User: The target is Gp13: MSKINAKEVIATILSELLKDKTIAKFGTDYPTTWNQFPLVIYRTADKPLAVDSDKLELRTEWNITLEIYHQSTVTQIAQQIVDRLSAIGFLCALTDANTAGLKRVICTASGVVDNATKHVYHK

The starting nanobody is: QVQLVESGGGLVQPGRSLRLSCAASGYNIRFLSMAWYRQAPGKQRELVASISASGRTDYADSVKGRFTISRDNGKNTVYLQMNSLKPEDTAVYYCNVVALNYWGQGTQVTVSS

Advisor: All structures and binding effects here are model predictions, so experiments might show something different.

User: Numbering sequentially, the binder's Leu32 (CDR1) rests on the target's Ala87 and Ile88, Arg56 (CDR2) meets Lys19 and salt-bridges Asp20, and Leu100 (CDR3) contacts Ile88. What's the verdict on p.Leu32Met, p.Arg56Tyr and p.Leu100Met together?

Advisor: Unfavourable, with much weaker predicted binding. No reliable binding mode emerges. Tyrosine cannot keep the salt bridge, but any of the mutations could be responsible.

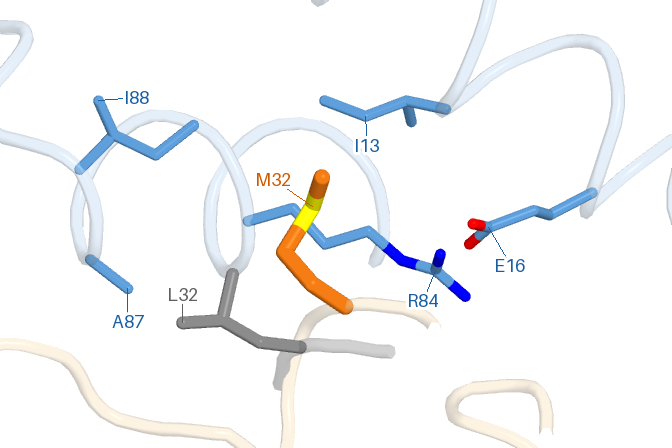
Close-up of p.Leu32Met with Gp13's Ala87 and Ile88: old side chain gray, new orange, target residues blue. These views use one predicted model apiece and draw its polar contacts as dashes; the description keeps to bonds found in a majority of the models.

User: Ala53 in CDR2 grazes the target's Arg84. Would p.Ala53Gln hurt the binder's grip?

Advisor: Yes, the modelled grip weakens sharply. The binder's placement becomes uncertain, perhaps because this spot lacks room for a longer side chain.

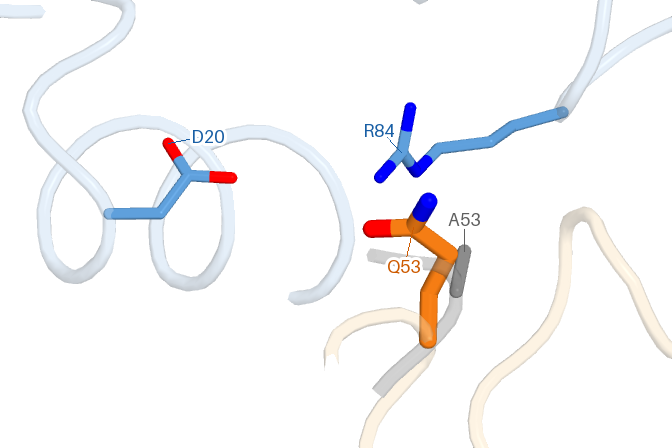
p.Ala53Gln with Gp13's Asp20 and Arg84.

User: In CDR2, Ser52 brushes the target's Asp20 and Ser54 hydrogen-bonds to it; Leu32 contacts Ala87 and Ile88. Statement: combining p.Leu32Val, p.Ser52Asn and p.Ser54Lys would impair recognition. True?

Advisor: True, predicted recognition suffers badly. No dependable complex appears. Lysine might seem suited to an aspartate, but may be too long to replace serine here.

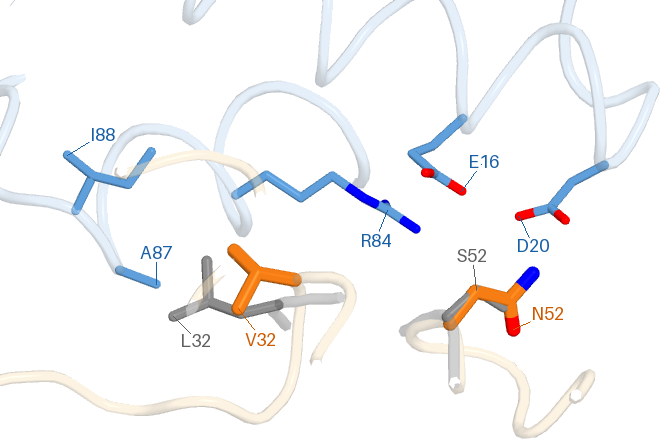
p.Leu32Val and p.Ser52Asn overlaid on the earlier pose, with Gp13's Asp20, Ala87 and Ile88.

User: Phe31 in CDR1 lies against the target's Asp83, Arg84 and Ala87. Comment on whether p.Phe31Ile favours binding.

Advisor: It disfavours predicted binding. The binder shifts, and Ile31 trades Asp83 for Ile88. Its Leu32 moves from Ala87 to Ile13, its Ser33 and Ser52 engage Glu16, and its Val2 leaves His119. The flat ring probably covers this helix better than a branched chain.

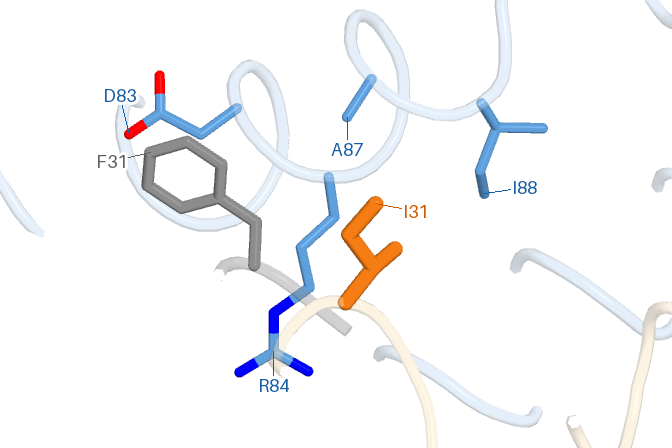
p.Phe31Ile with Gp13's Asp83, Arg84, Ala87 and Ile88.

User: Asn28 in CDR1 skims the target's Ala87, Ala53 skims Arg84, and Leu100 contacts Ile88. Does combining p.Asn28Leu, p.Ala53Leu and p.Leu100His do anything to binding?

Advisor: Yes, it greatly weakens computed binding. The binder finds no clear position. Crowding at 53 or a polar ring beside the target's hydrophobic Ile88 could explain that.

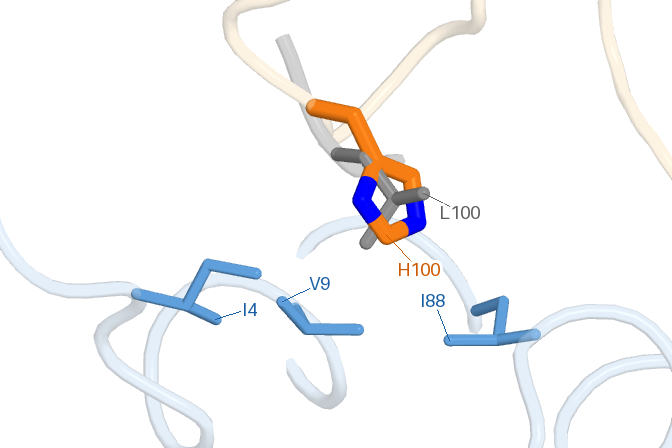
p.Leu100His overlaid on the earlier pose, with Gp13's Ile4, Val9 and Ile88.

User: In CDR3, Val98 grazes the target's Thr12 and Glu16, Ala99 grazes Val9, Thr12, Ile13 and Ile88, and Leu100 contacts Ile88. How does a variant with p.Val98Thr, p.Ala99Tyr and p.Leu100Val fare?

Advisor: It is predicted to fare better, becoming the incumbent. Tyr99 nestles among the target's Thr12, Ile13, Glu16, Arg84 and Ile88, hydrogen-bonding to Glu16 and Arg84. Val100 reaches Ile4 as well as Ile88, while Thr98 only brushes Thr12. The binder's Tyr27 gains Ile88 and its Phe31 loses Arg84. Fuller hydrophobic coverage may help, though no mutation earns individual credit.

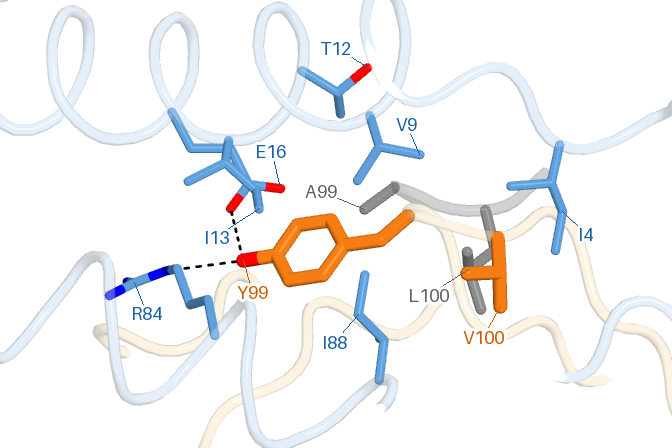
p.Ala99Tyr and p.Leu100Val with Gp13's Ile4, Ile13, Glu16, Arg84 and Ile88.

User: Phe31 now rests on the target's Asp83, Ser54 bonds to Asp20, and Thr98 brushes Thr12. What's the verdict on p.Phe31Asn, p.Ser54Glu and p.Thr98Ile together?

Advisor: Strongly unfavourable for predicted binding. No trustworthy arrangement emerges. Losing the ring and bringing a negative charge toward the target's Asp20 are both plausible causes.

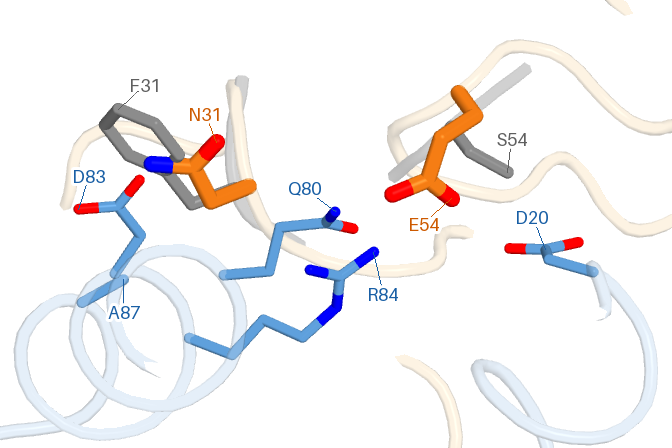
p.Phe31Asn and p.Ser54Glu overlaid on the earlier pose, with Gp13's Asp20 and Asp83.

User: Val100 sits against the target's Ile4 and Ile88. Would p.Val100Ala hurt the grip?

Advisor: Yes, it is expected to weaken binding. Ala100 only skims the target's Ile4 and Lys118. A lone methyl seems too small to span both isoleucines.

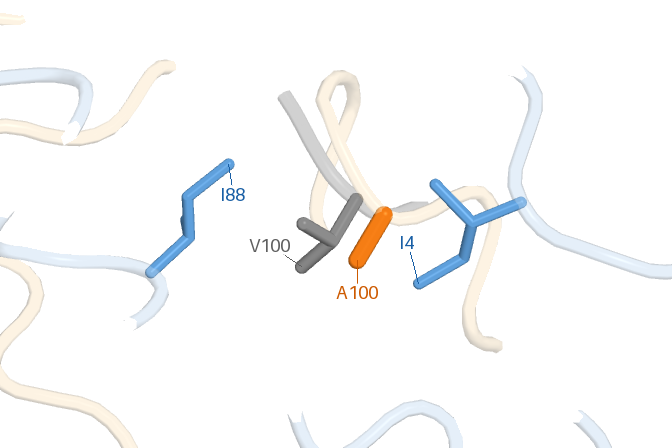
p.Val100Ala with Gp13's Ile4 and Ile88.

User: In CDR1, Tyr27 contacts the target's Ile88 and Ser33 hydrogen-bonds to Glu16. Tyr99 has its broad contacts and bonds to Glu16 and Arg84. Statement: combining p.Tyr27Trp, p.Ser33Glu and p.Tyr99Ala would impair recognition. True?

Advisor: Not true; predicted recognition improves, making this the incumbent. Trp27 just brushes the target's Ala87 and Ile88, Ala99 has its light contacts again, and Glu33 sits near the like-charged Glu16. Those changes don't explain the gain. Neighbours may compensate: the binder's Phe31 regains Arg84, its Leu32 gains Ile88, and its Ser52 settles against Glu16.

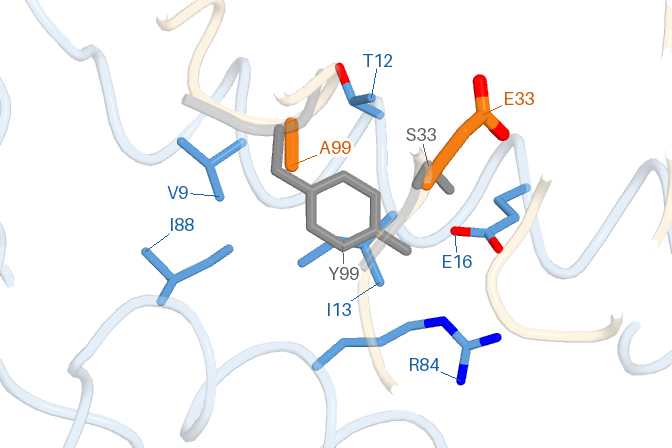
p.Tyr99Ala and p.Ser33Glu with Gp13's Thr12, Ile13, Glu16 and Ile88.

User: Phe31 covers the target's Asp83, Arg84 and Ala87, Leu32 meets Ala87 and Ile88, and Ser54 bonds to Asp20. Comment on whether combining p.Phe31Lys, p.Leu32Ile and p.Ser54Tyr favours binding.

Advisor: It heavily disfavours modelled binding. The complex is left unresolved, possibly because three established contacts are disturbed at once.

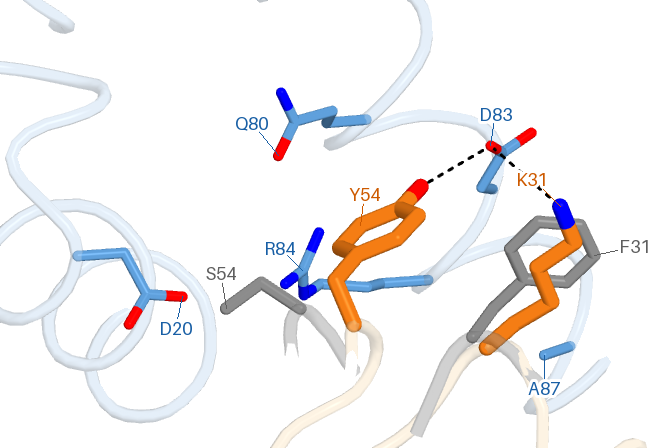
p.Phe31Lys and p.Ser54Tyr with Gp13's Asp20, Asp83, Arg84 and Ala87.

User: Arg56 lies against the target's like-charged Lys19 and salt-bridges Asp20. Does p.Arg56Lys do anything to binding?

Advisor: Yes, it weakens predicted binding. Lys56 holds no lasting contact, and the binder's Ser54 loses its bond to Asp20. Charge alone seems insufficient; arginine's reach and broad guanidinium group probably matter.

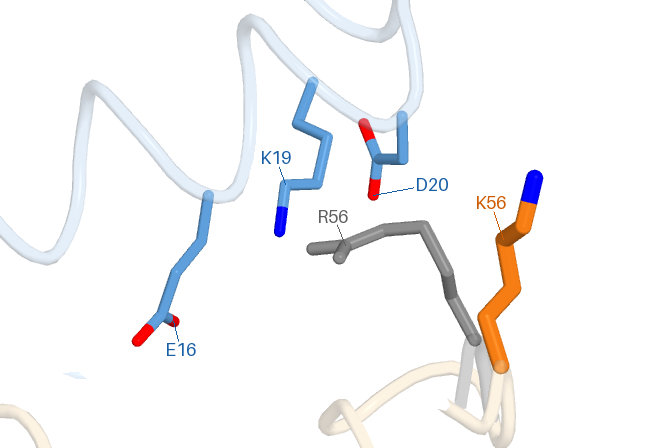
p.Arg56Lys with Gp13's Glu16, Lys19 and Asp20.

User: Leu32 contacts the target's Ala87 and Ile88, Ser52 meets Glu16, and Ser54 bonds to Asp20. How does a variant with p.Leu32Val, p.Ser52Phe and p.Ser54Val fare against the incumbent?

Advisor: Far worse in the predictions, with no credible placement. Replacing small hydroxyl side chains with hydrophobic ones probably suits this acidic patch poorly, though shortening Leu32 may contribute.

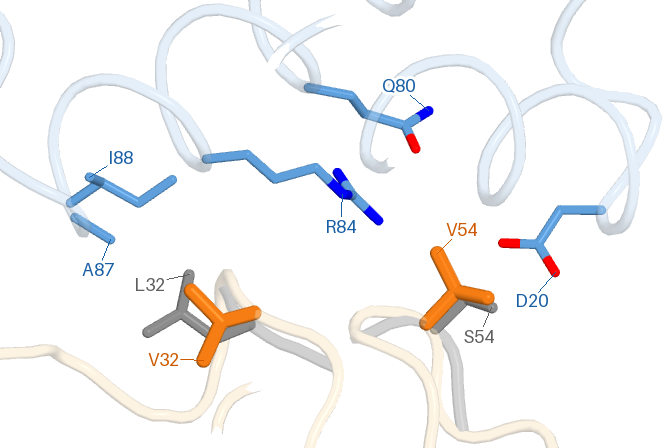
p.Leu32Val and p.Ser54Val overlaid on the earlier pose, with Gp13's Asp20, Ala87 and Ile88.

User: Thr98 lightly touches the target's Thr12. What's the verdict on p.Thr98Val?

Advisor: Favourable: predicted binding improves, and this becomes the incumbent. The restored valine still only grazes Thr12, while the binder's Glu33 now rests against Glu16 and its Phe31 leaves Arg84. The contacts offer no clear explanation; swapping hydroxyl for methyl may help seat the loop.

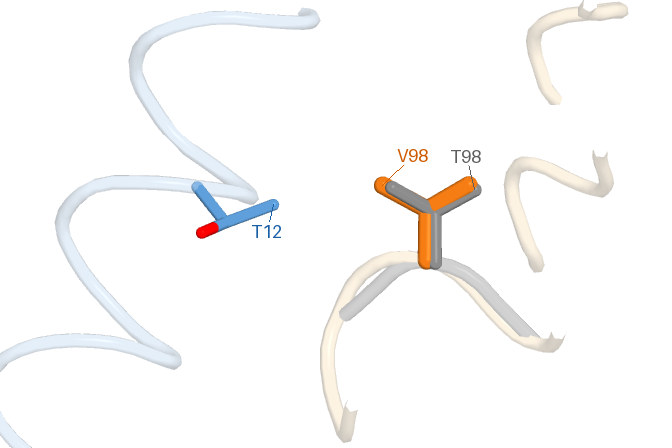
p.Thr98Val with Gp13's Thr12.

User: Phe31 lies on the target's Asp83 and Ala87. Would p.Phe31Asn alone hurt the grip?

Advisor: Yes, computed binding drops steeply. This mutation alone leaves the binder without a reliable position, suggesting that a small polar amide cannot replace the ring's broad surface.

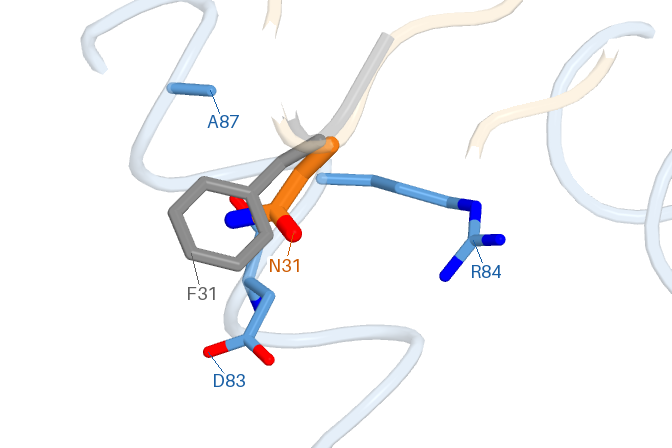
p.Phe31Asn overlaid on the earlier pose, with Gp13's Asp83, Arg84 and Ala87.

User: Phe31 keeps those contacts, Ala53's backbone hydrogen-bonds to the target's Glu16, and Ala99 rests on Ile13. Statement: combining p.Phe31Arg, p.Ala53Asp and p.Ala99Gln would impair recognition. True?

Advisor: True, predicted recognition is severely impaired. No convincing complex forms. Each mutation makes a nonpolar position polar or charged, and Asp53 might repel the target's Glu16.

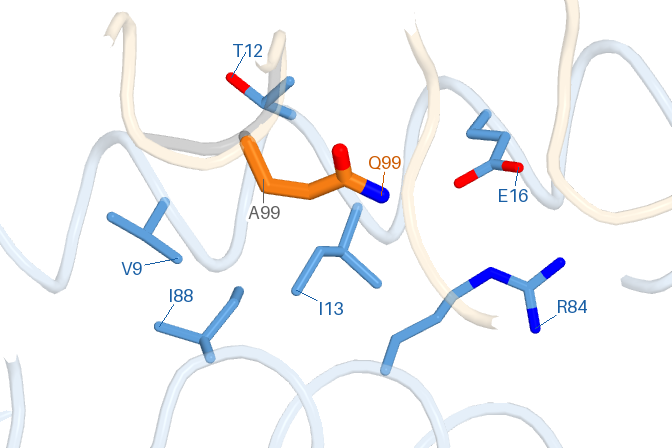
p.Ala99Gln overlaid on the earlier pose, with Gp13's Val9, Ile13 and Ile88.

User: Phe31 meets the target's Asp83 and Ala87, Ser54 bonds to Asp20, and Ala99 contacts Ile13. Comment on whether combining p.Phe31Tyr, p.Ser54Thr and p.Ala99Ile favours binding.

Advisor: It strongly disfavours predicted binding. The binding mode becomes uncertain, although the first two changes are conservative. Their added hydroxyl or methyl may fit poorly, as may branching at 99; size alone is unconvincing there, since tyrosine fitted earlier.

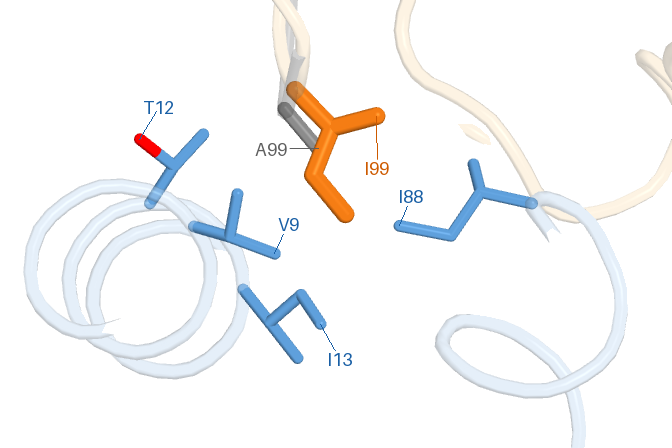
p.Ala99Ile with Gp13's Val9, Thr12, Ile13 and Ile88.

User: Which design is best overall?

Advisor: The incumbent, carrying p.Tyr27Trp, p.Ser33Glu and p.Leu100Val, has a confidently modelled interface and far better predicted binding than the start: QVQLVESGGGLVQPGRSLRLSCAASGWNIRFLEMAWYRQAPGKQRELVASISASGRTDYADSVKGRFTISRDNGKNTVYLQMNSLKPEDTAVYYCNVVAVNYWGQGTQVTVSS

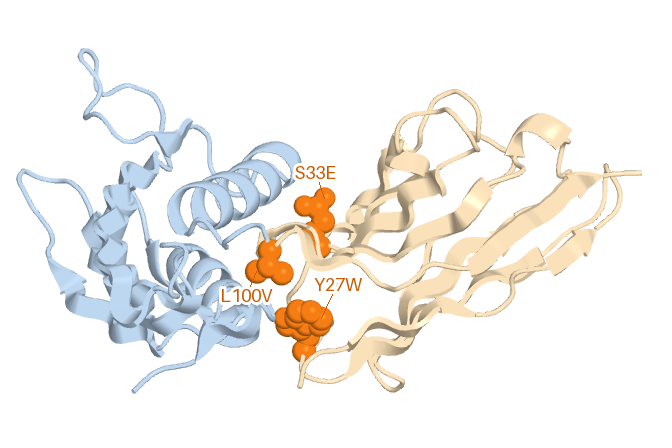
The final complex, with Gp13 pale blue, the binder pale orange and side chains differing from the start as orange spheres.

User: What does Gp13 want from a binder?

Advisor: The predictions favour nonpolar side chains over its hydrophobic patch: the binder's Phe31 on Asp83 and Ala87, Leu32 on Ala87 and Ile88, Ala99 on Ile13, and Val100 spanning Ile4 and Ile88. Valine beats threonine at 98, and the binder's Tyr102 rests on Lys118.

Beside the target's Glu16 and Asp20, they favour the binder's small Ser52, Ala53 and Ser54, with Arg56 supplying the salt bridge. Trp27 and Glu33 belong to the best design, but their individual value is unknown.

They disfavour replacing the binder's Phe31, enlarging Ala53, shrinking Val100 or swapping Arg56 even for lysine. Changes at 32, 52 and 54 also accompany weaker predicted binding, though only ever in combination with other mutations.